# A nanobody against ComGF, step by step

The target is competence protein ComGF from Lactobacillales.

Target sequence: MQQQLQRTKEKEWEVFLIQLEYELKDDYFVKVADNTLYLKSERGEEVLIQPYQTMVRKRKNGGHQPMLTDVASFTLRKEKEQIQLEVVFLNGYKRWGQWEIQTA

Starting nanobody, numbered sequentially along its chain: EVQLVESGGGTVQPGGSLRLSCEVSGTTFSILNMGWDRQAPGKQRELVATILDDGFTIYADSVKGRFAISRDKDKNTVYLEMNNLKPEDTAVYYCDVNLFDYATGLSEDSWGQGTQVTVSS

All structures and outcomes here come from computational predictions of the interface, not from measurements.

## CDR3 positions 107 and 109, and CDR2

Step 1 makes S107N in the starting design, and this lowers predicted affinity. Binder S107, in CDR3, rests against target T69 and hydrogen-bonds to both T69 and D70. With asparagine there is no reliable model of the complex, so the new contacts are unknown. Perhaps the larger amide cannot fit where the small hydroxyl does. The starting design remains the template, meaning the best design so far, on which each new step is built.

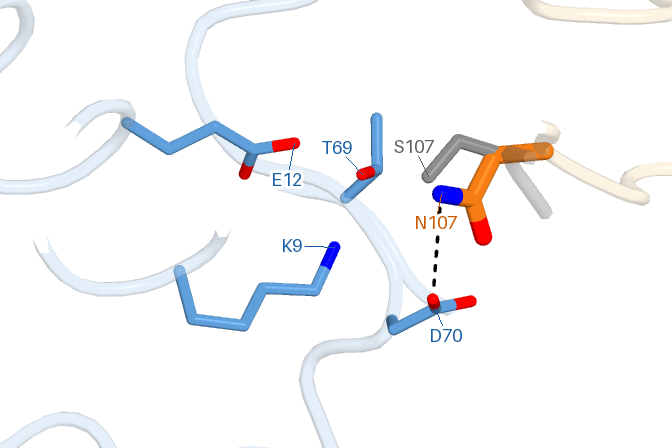
S107N near target K9, E12, T69 and D70, with the old side chain in gray, the new one in orange and target residues in blue. Here and below, any dashes link polar atoms that lie close in one sampled model; the text goes by what most predictions agree on, which may be fewer bonds.

In step 2, the D109S variant is predicted to recognize the target about as well as the template. Serine at this CDR3 position lies against target T8 just as aspartate does, which suggests that the contact needs no negative charge. Elsewhere, binder N98 gains a hydrogen bond to target E12, while binder L52 loses touch with target V15. A tie leaves the template unchanged.

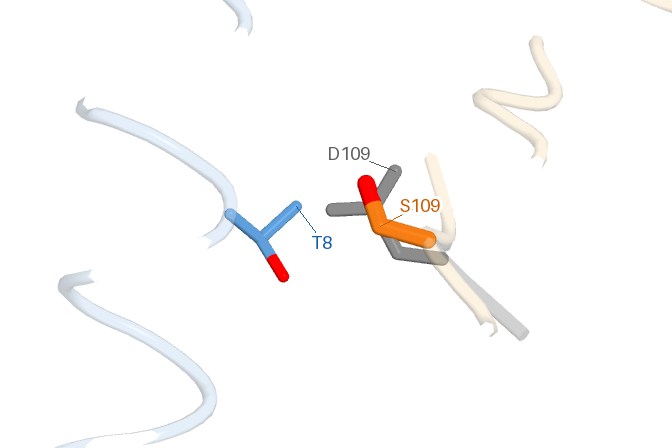
D109S beside target T8.

As for step 3, D54S+S107R, the binder is expected to hold the target far more loosely. In the template, D54 of CDR2 sits against target Q65, and S107 bonds to target T69 and D70. The variant cannot be placed on the target with confidence. Arginine might seem a natural partner for D70, but it needs much more room than serine. With both positions changed, the loss cannot be assigned to either.

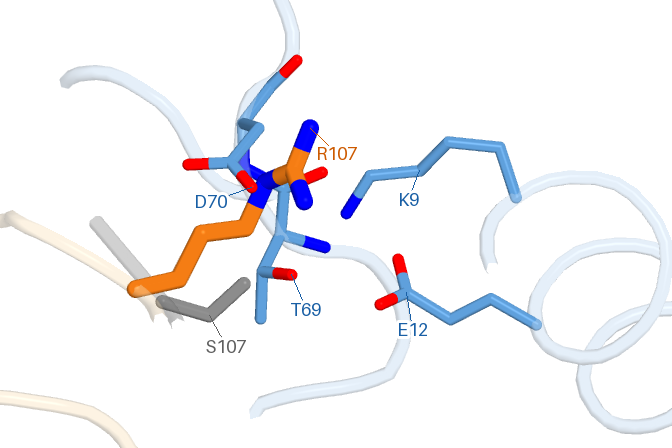
S107R, laid onto the earlier design's pose, near target K9, E12, T69 and D70.

In step 4, D54N on its own strongly disfavors predicted binding. Asparagine has nearly the shape of the aspartate that meets target Q65, but it lacks the charge and replaces a hydrogen-bond acceptor with a donor. No dependable binding geometry emerges. The inference is that the carboxylate matters, although the contact with Q65 does not explain so large an effect.

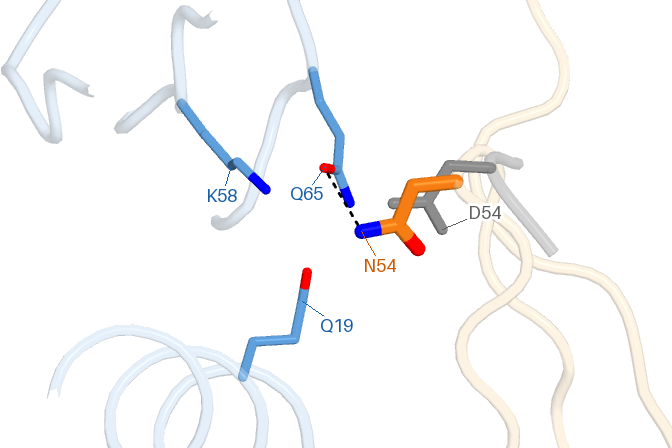
D54N with target Q19, K58 and Q65.

The step 5 binder carries L52M and is predicted to underperform the template. L52, in CDR2, lies against V15 and Q19 on a target helix, whereas the methionine variant has no trustworthy placement. Both side chains are hydrophobic, so hydrophobicity alone seems insufficient here. The template keeps its leucine.

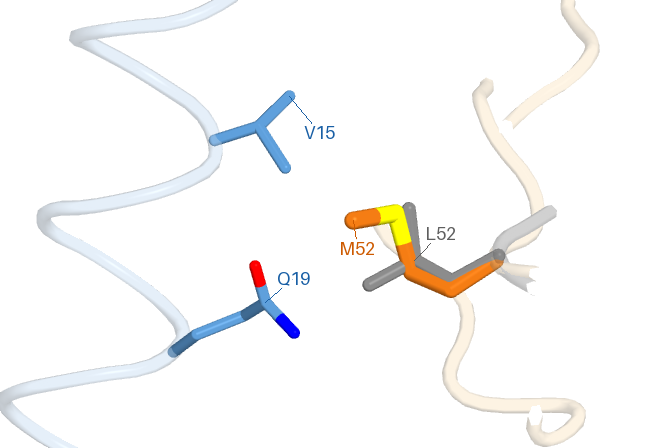
L52M near target V15 and Q19.

If D109E is introduced, as in step 6, the predicted verdict is essentially no change. The longer glutamate keeps the contact with target T8 and reaches target K11 to form a salt bridge, and binder N98 again hydrogen-bonds to target E12. K11 already pairs with binder D37 and D96, so another acid may have little to add. The substitution is not kept.

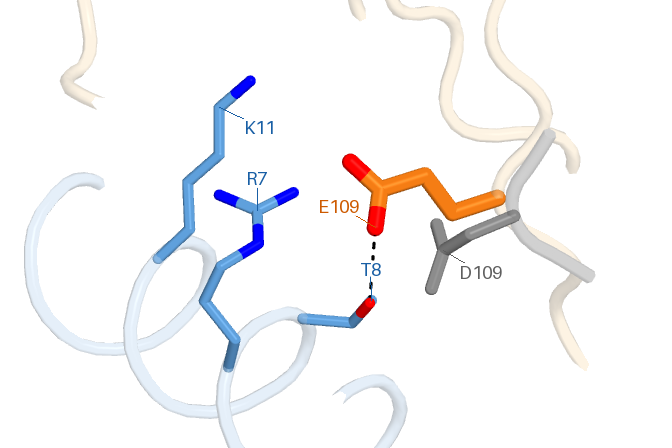
D109E with target R7, T8 and K11.

## CDR1 and its neighbors

Step 7 makes N33Y, and this raises predicted affinity. N33, in CDR1, has no steady contact with the target, whereas tyrosine reaches target K11 and lies against it. Lysine has a long hydrocarbon stem beneath its charged tip, and an aromatic ring can cover such a surface. The gain plausibly comes from adding this packing to the existing salt bridges. The N33Y design becomes the template.

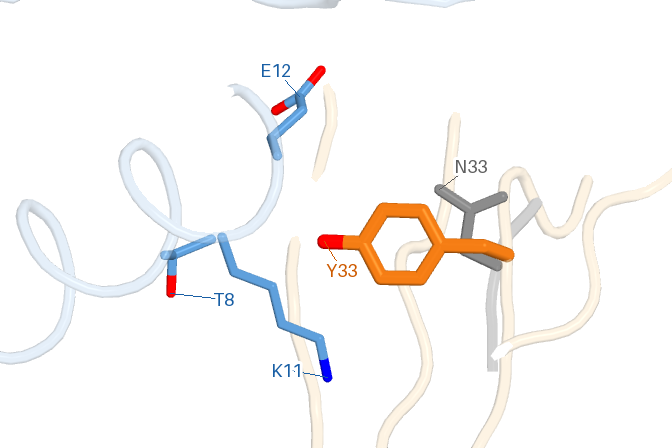
N33Y near target T8, K11 and E12.

In the D53T variant of step 8, predicted recognition is about the same. Binder D53 in CDR2 makes no lasting contact, and threonine only grazes target Q65. Unlike its neighbor D54, this aspartate can apparently give up its charge at little cost. The template stays as it is.

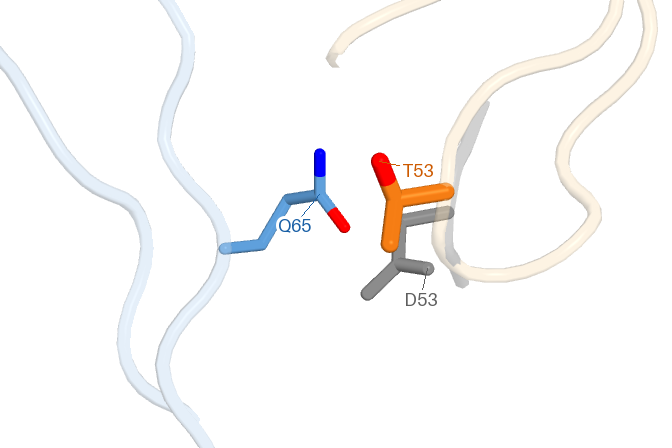
D53T beside target Q65.

With L32Q+D109I, in step 9, the binder is expected to hold the target much as the template does. Glutamine keeps leucine's contact with target P66, and isoleucine touches target K11 as well as T8. Binder Y33 and L47 gain packing against target V15 and E14, respectively, but backbone hydrogen bonds are lost from binder T104 and G105 to target T54, and from G105 to target D70. Gains and losses may cancel, and neither substitution is carried forward.

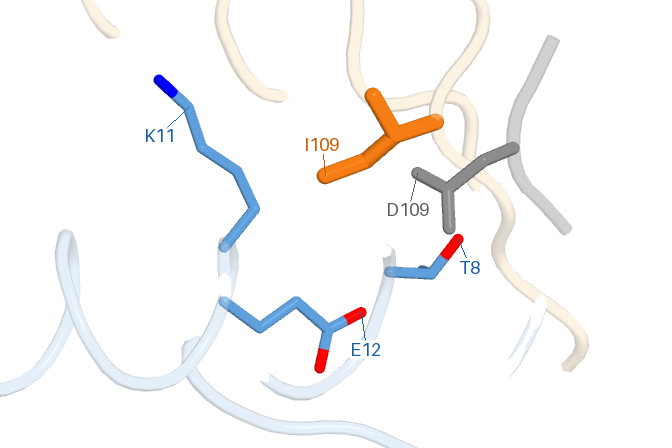
D109I with target T8, K11 and E12.

In step 10, L52K has a roughly neutral influence on predicted binding. Lysine preserves the packing against target V15 and Q19 and adds a hydrogen bond to Q19, as does binder D54. Compare methionine in step 5: both are long and flexible, but lysine's polar tip may repay what is lost by giving up leucine's compact shape. L52 stays.

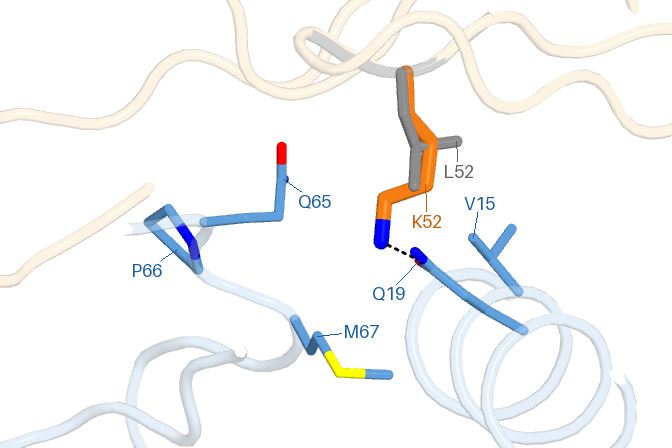
L52K near target V15, Q19, Q65, P66 and M67.

## The middle of CDR3

The step 11 binder carries A103P+L106R and is predicted to outperform the template. Proline, like alanine, only brushes target Q53. Arginine lies against target D70, as leucine does in the template, and binder S107 loses a hydrogen bond to D70. These contacts do not explain the gain. Proline may stiffen the loop, and a positive charge may suit the neighborhood of an aspartate, but no salt bridge appears and neither substitution is tested alone. Both join N33Y in the template.

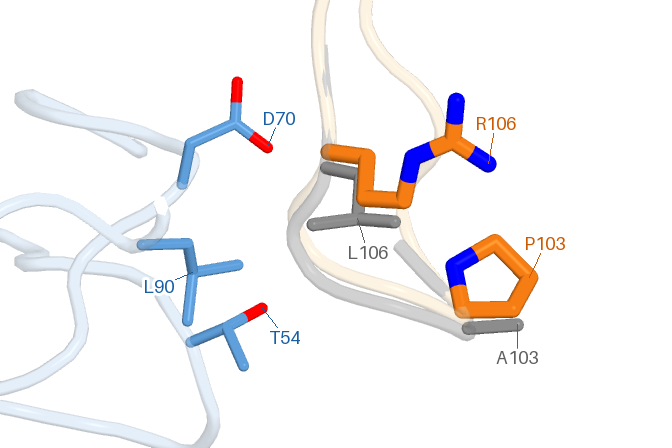
A103P+L106R with target T54, D70 and L90.

## Side chains facing the helix and the P66 strand

If L32F+F56W is introduced, as in step 12, the predicted verdict is weaker binding. In CDR1, L32 touches only target P66, while phenylalanine also reaches E12, M67 and T69. In CDR2, F56 lies against target Q19 and Y22, while tryptophan keeps only Y22. Crowding at position 32 or a poorer fit at 56 could be responsible, and this step cannot separate them. The pair is dropped.

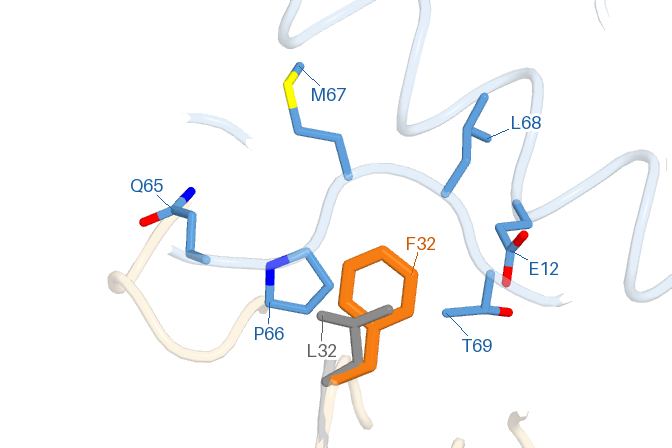
L32F among target E12, P66, M67 and T69.

Step 13 makes T50I, and this lowers predicted affinity. Binder T50 in CDR2 scarcely reaches target K11, whereas isoleucine presses against it. The added contact does not itself explain the loss. One possibility is that a larger, wholly nonpolar group crowds a lysine already surrounded by binder side chains. T50 is retained.

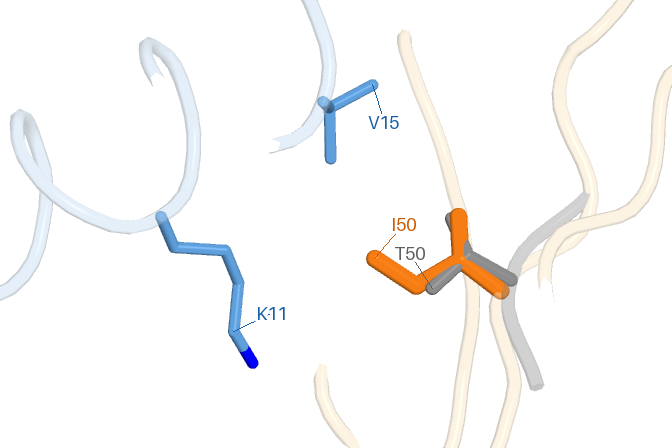
T50I near target K11 and V15.

In the F100V variant of step 14, predicted recognition is essentially intact. Valine at this CDR3 position keeps the contacts with target P66 and T69 but no longer reaches M55. Binder Y33 gains packing and N98 a hydrogen bond with target E12, and binder Y102 gains a backbone hydrogen bond to target H64. Meanwhile, binder D54 and F56 lose target Q65 and Q19, respectively. Small adjustments seem to make up for the missing ring, and the template keeps F100.

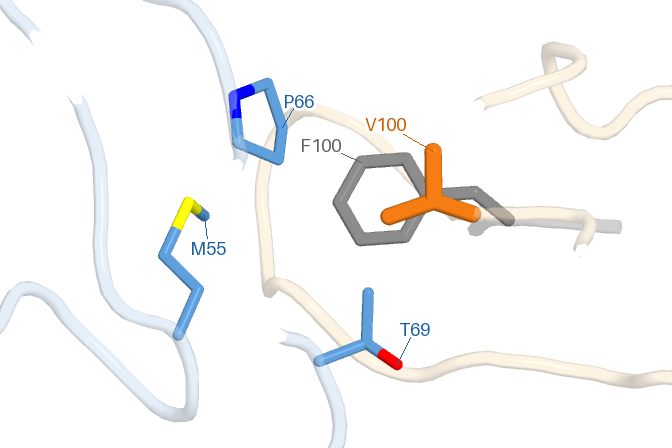
F100V with target M55, P66 and T69.

As for step 15, N98L, the binder is expected to hold the target more tightly. N98 in CDR3 only skims target E12, while leucine settles against it. Binder L47 gains contact with target E14, and S107 recovers its hydrogen bond to target D70. Binder D54 parts from target Q65, and the backbone bonds from binder T104 to target T54 and from binder G105 to target D70 disappear.

Leucine beside glutamate may look odd, but glutamate, like lysine, has a nonpolar stem. Variants in which N98 hydrogen-bonds to E12 only tie with their templates, so packing may be the more productive way to meet this residue. N98L enters the template.

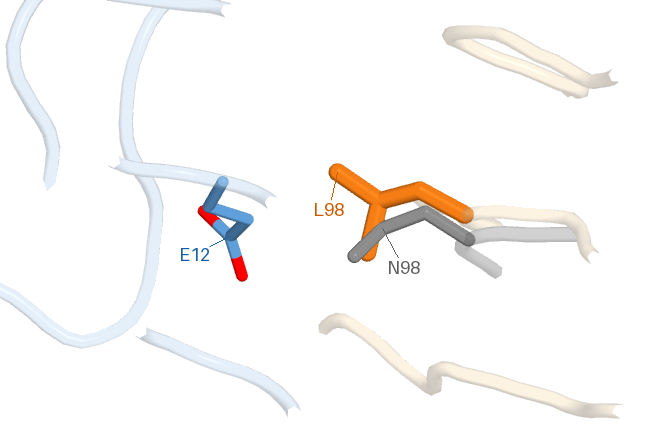
N98L beside target E12.

## Around target P66, T69 and D70

In step 16, S107Y strongly disfavors predicted binding. Serine hydrogen-bonds to target T69 and D70. Tyrosine lies against both and bonds to D70, including its backbone, but gives up the bond to T69. Binder F100 also loses T69, and binder D109 comes close to the like charge of target E12, although binder D37 gains packing against target K11. Taken with the asparagine and arginine variants, this suggests a site with room for only a small side chain. S107 stays.

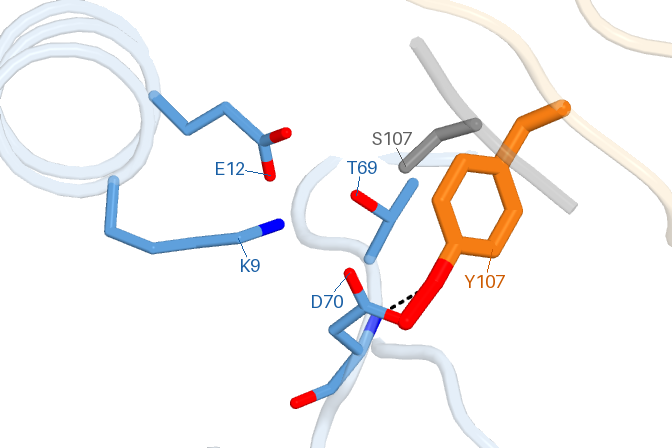
S107Y near target K9, E12, T69 and D70.

The step 17 binder carries L32F alone and is predicted to fall short of the template. The ring adds target M67 and T69 to leucine's contact with P66, and the backbone hydrogen bonds of binder T104 and G105 return. However, binder Y33 loses target V15. The extra bulk may shift the binder toward the strand at the expense of the helix. L32F could therefore have contributed to the loss in step 12, and it is again left out.

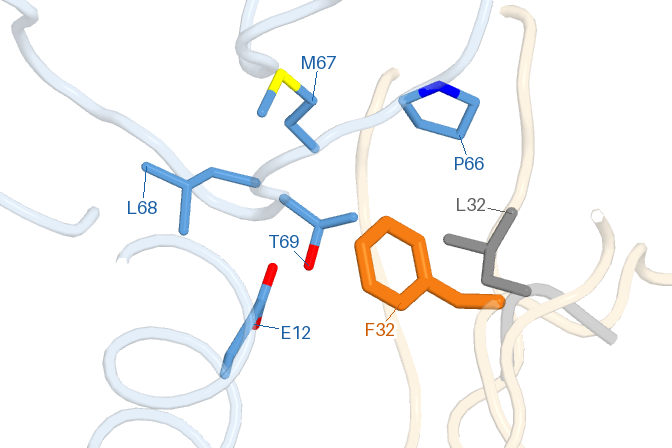
L32F with target E12, P66, M67, L68 and T69.

If F56Y+L98F is introduced, as in step 18, the predicted verdict is poorer binding. Tyrosine keeps phenylalanine's contact with target Y22, and F98 touches target T69 as well as E12. Binder W111 gains contact with target T8, while binder D109 again approaches target E12. Repulsion between those acids may contribute, but neither substitution can be singled out, and neither is kept.

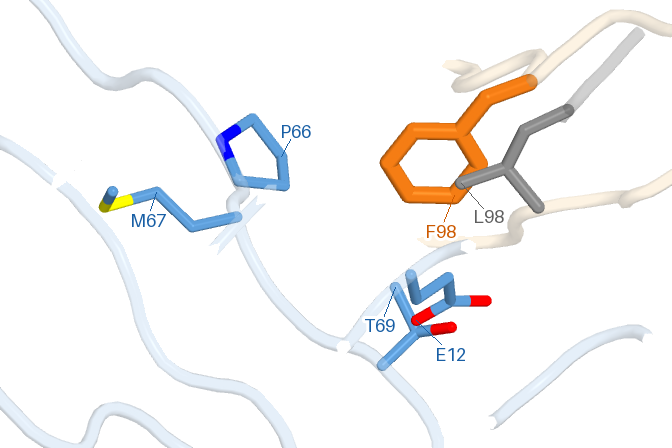
L98F near target E12, P66, M67 and T69.

Step 19 makes L32Y+I58A, and this sharply lowers predicted affinity. Where leucine only touches target P66, tyrosine lies against P66 and M67 and hydrogen-bonds to their backbone. Alanine in CDR2 still meets target I18, though with much less side chain than isoleucine. Binder D37 gains a salt bridge to target R7 and binder D54 regains target Q65, but binder Y33 and L47 lose target V15 and E14. As in step 17, a ring at position 32 accompanies lost helix contacts, although the smaller residue at 58 may share the blame. The template is unchanged.

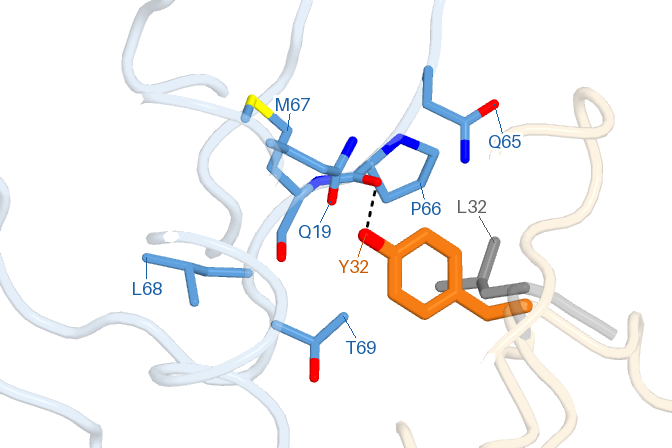
L32Y among target Q19, Q65, P66, M67 and T69.

## The interface as a whole

The best design is the starting nanobody with N33Y+N98L+A103P+L106R. It is predicted to bind far better than the start, and its modelled interface is moderately confident.

Final sequence: EVQLVESGGGTVQPGGSLRLSCEVSGTTFSILYMGWDRQAPGKQRELVATILDDGFTIYADSVKGRFAISRDKDKNTVYLEMNNLKPEDTAVYYCDVLLFDYPTGRSEDSWGQGTQVTVSS

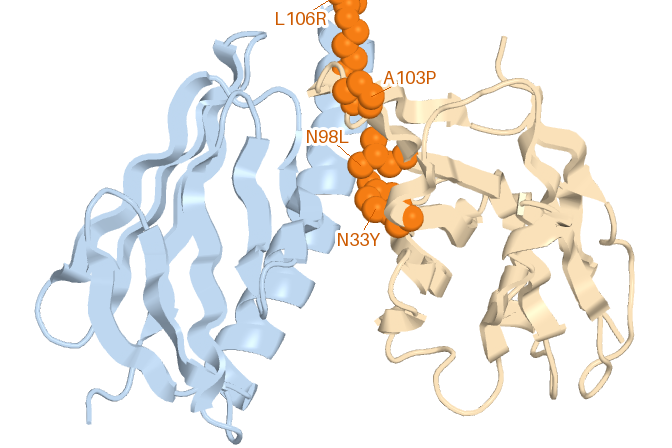
The whole final complex, with the target in pale blue, the binder in pale orange and the side chains that differ from the start as orange spheres.

On the target helix, the predictions favor a binder that pairs with the charge of K11 and covers the surrounding side chains. Binder D37 and D96 supply the salt bridges, an aromatic Y33 covers target K11 and V15, and an aliphatic L98 covers target E12. Binder L47, I58, L52 and F56 continue the packing along target E14, I18, Q19 and Y22, respectively.

On the neighboring strands and loop, they favor a medium-sized residue at binder position 32 against target P66, with binder F100 and Y102 alongside, and a small hydroxyl at 107 to bond with target T69 and D70. Binder D54 appears worth keeping despite having no steady contact in the final model, and P103 and R106 are supported only as a pair. Binder positions 53 and 109 tolerate the changes tried, 100 accepts valine, and 52 accepts lysine.

The predictions disfavor larger residues at binder position 107, aromatic rings at 32, asparagine at 54, methionine at 52 and isoleucine at 50. F56W, F56Y, L98F and I58A appear only in losing pairs, so their individual effects remain open. Across this surface, added bulk is predicted to help at 33 and 98, where the original side chain hardly reaches the target, but it often hurts elsewhere, even when it creates new contacts.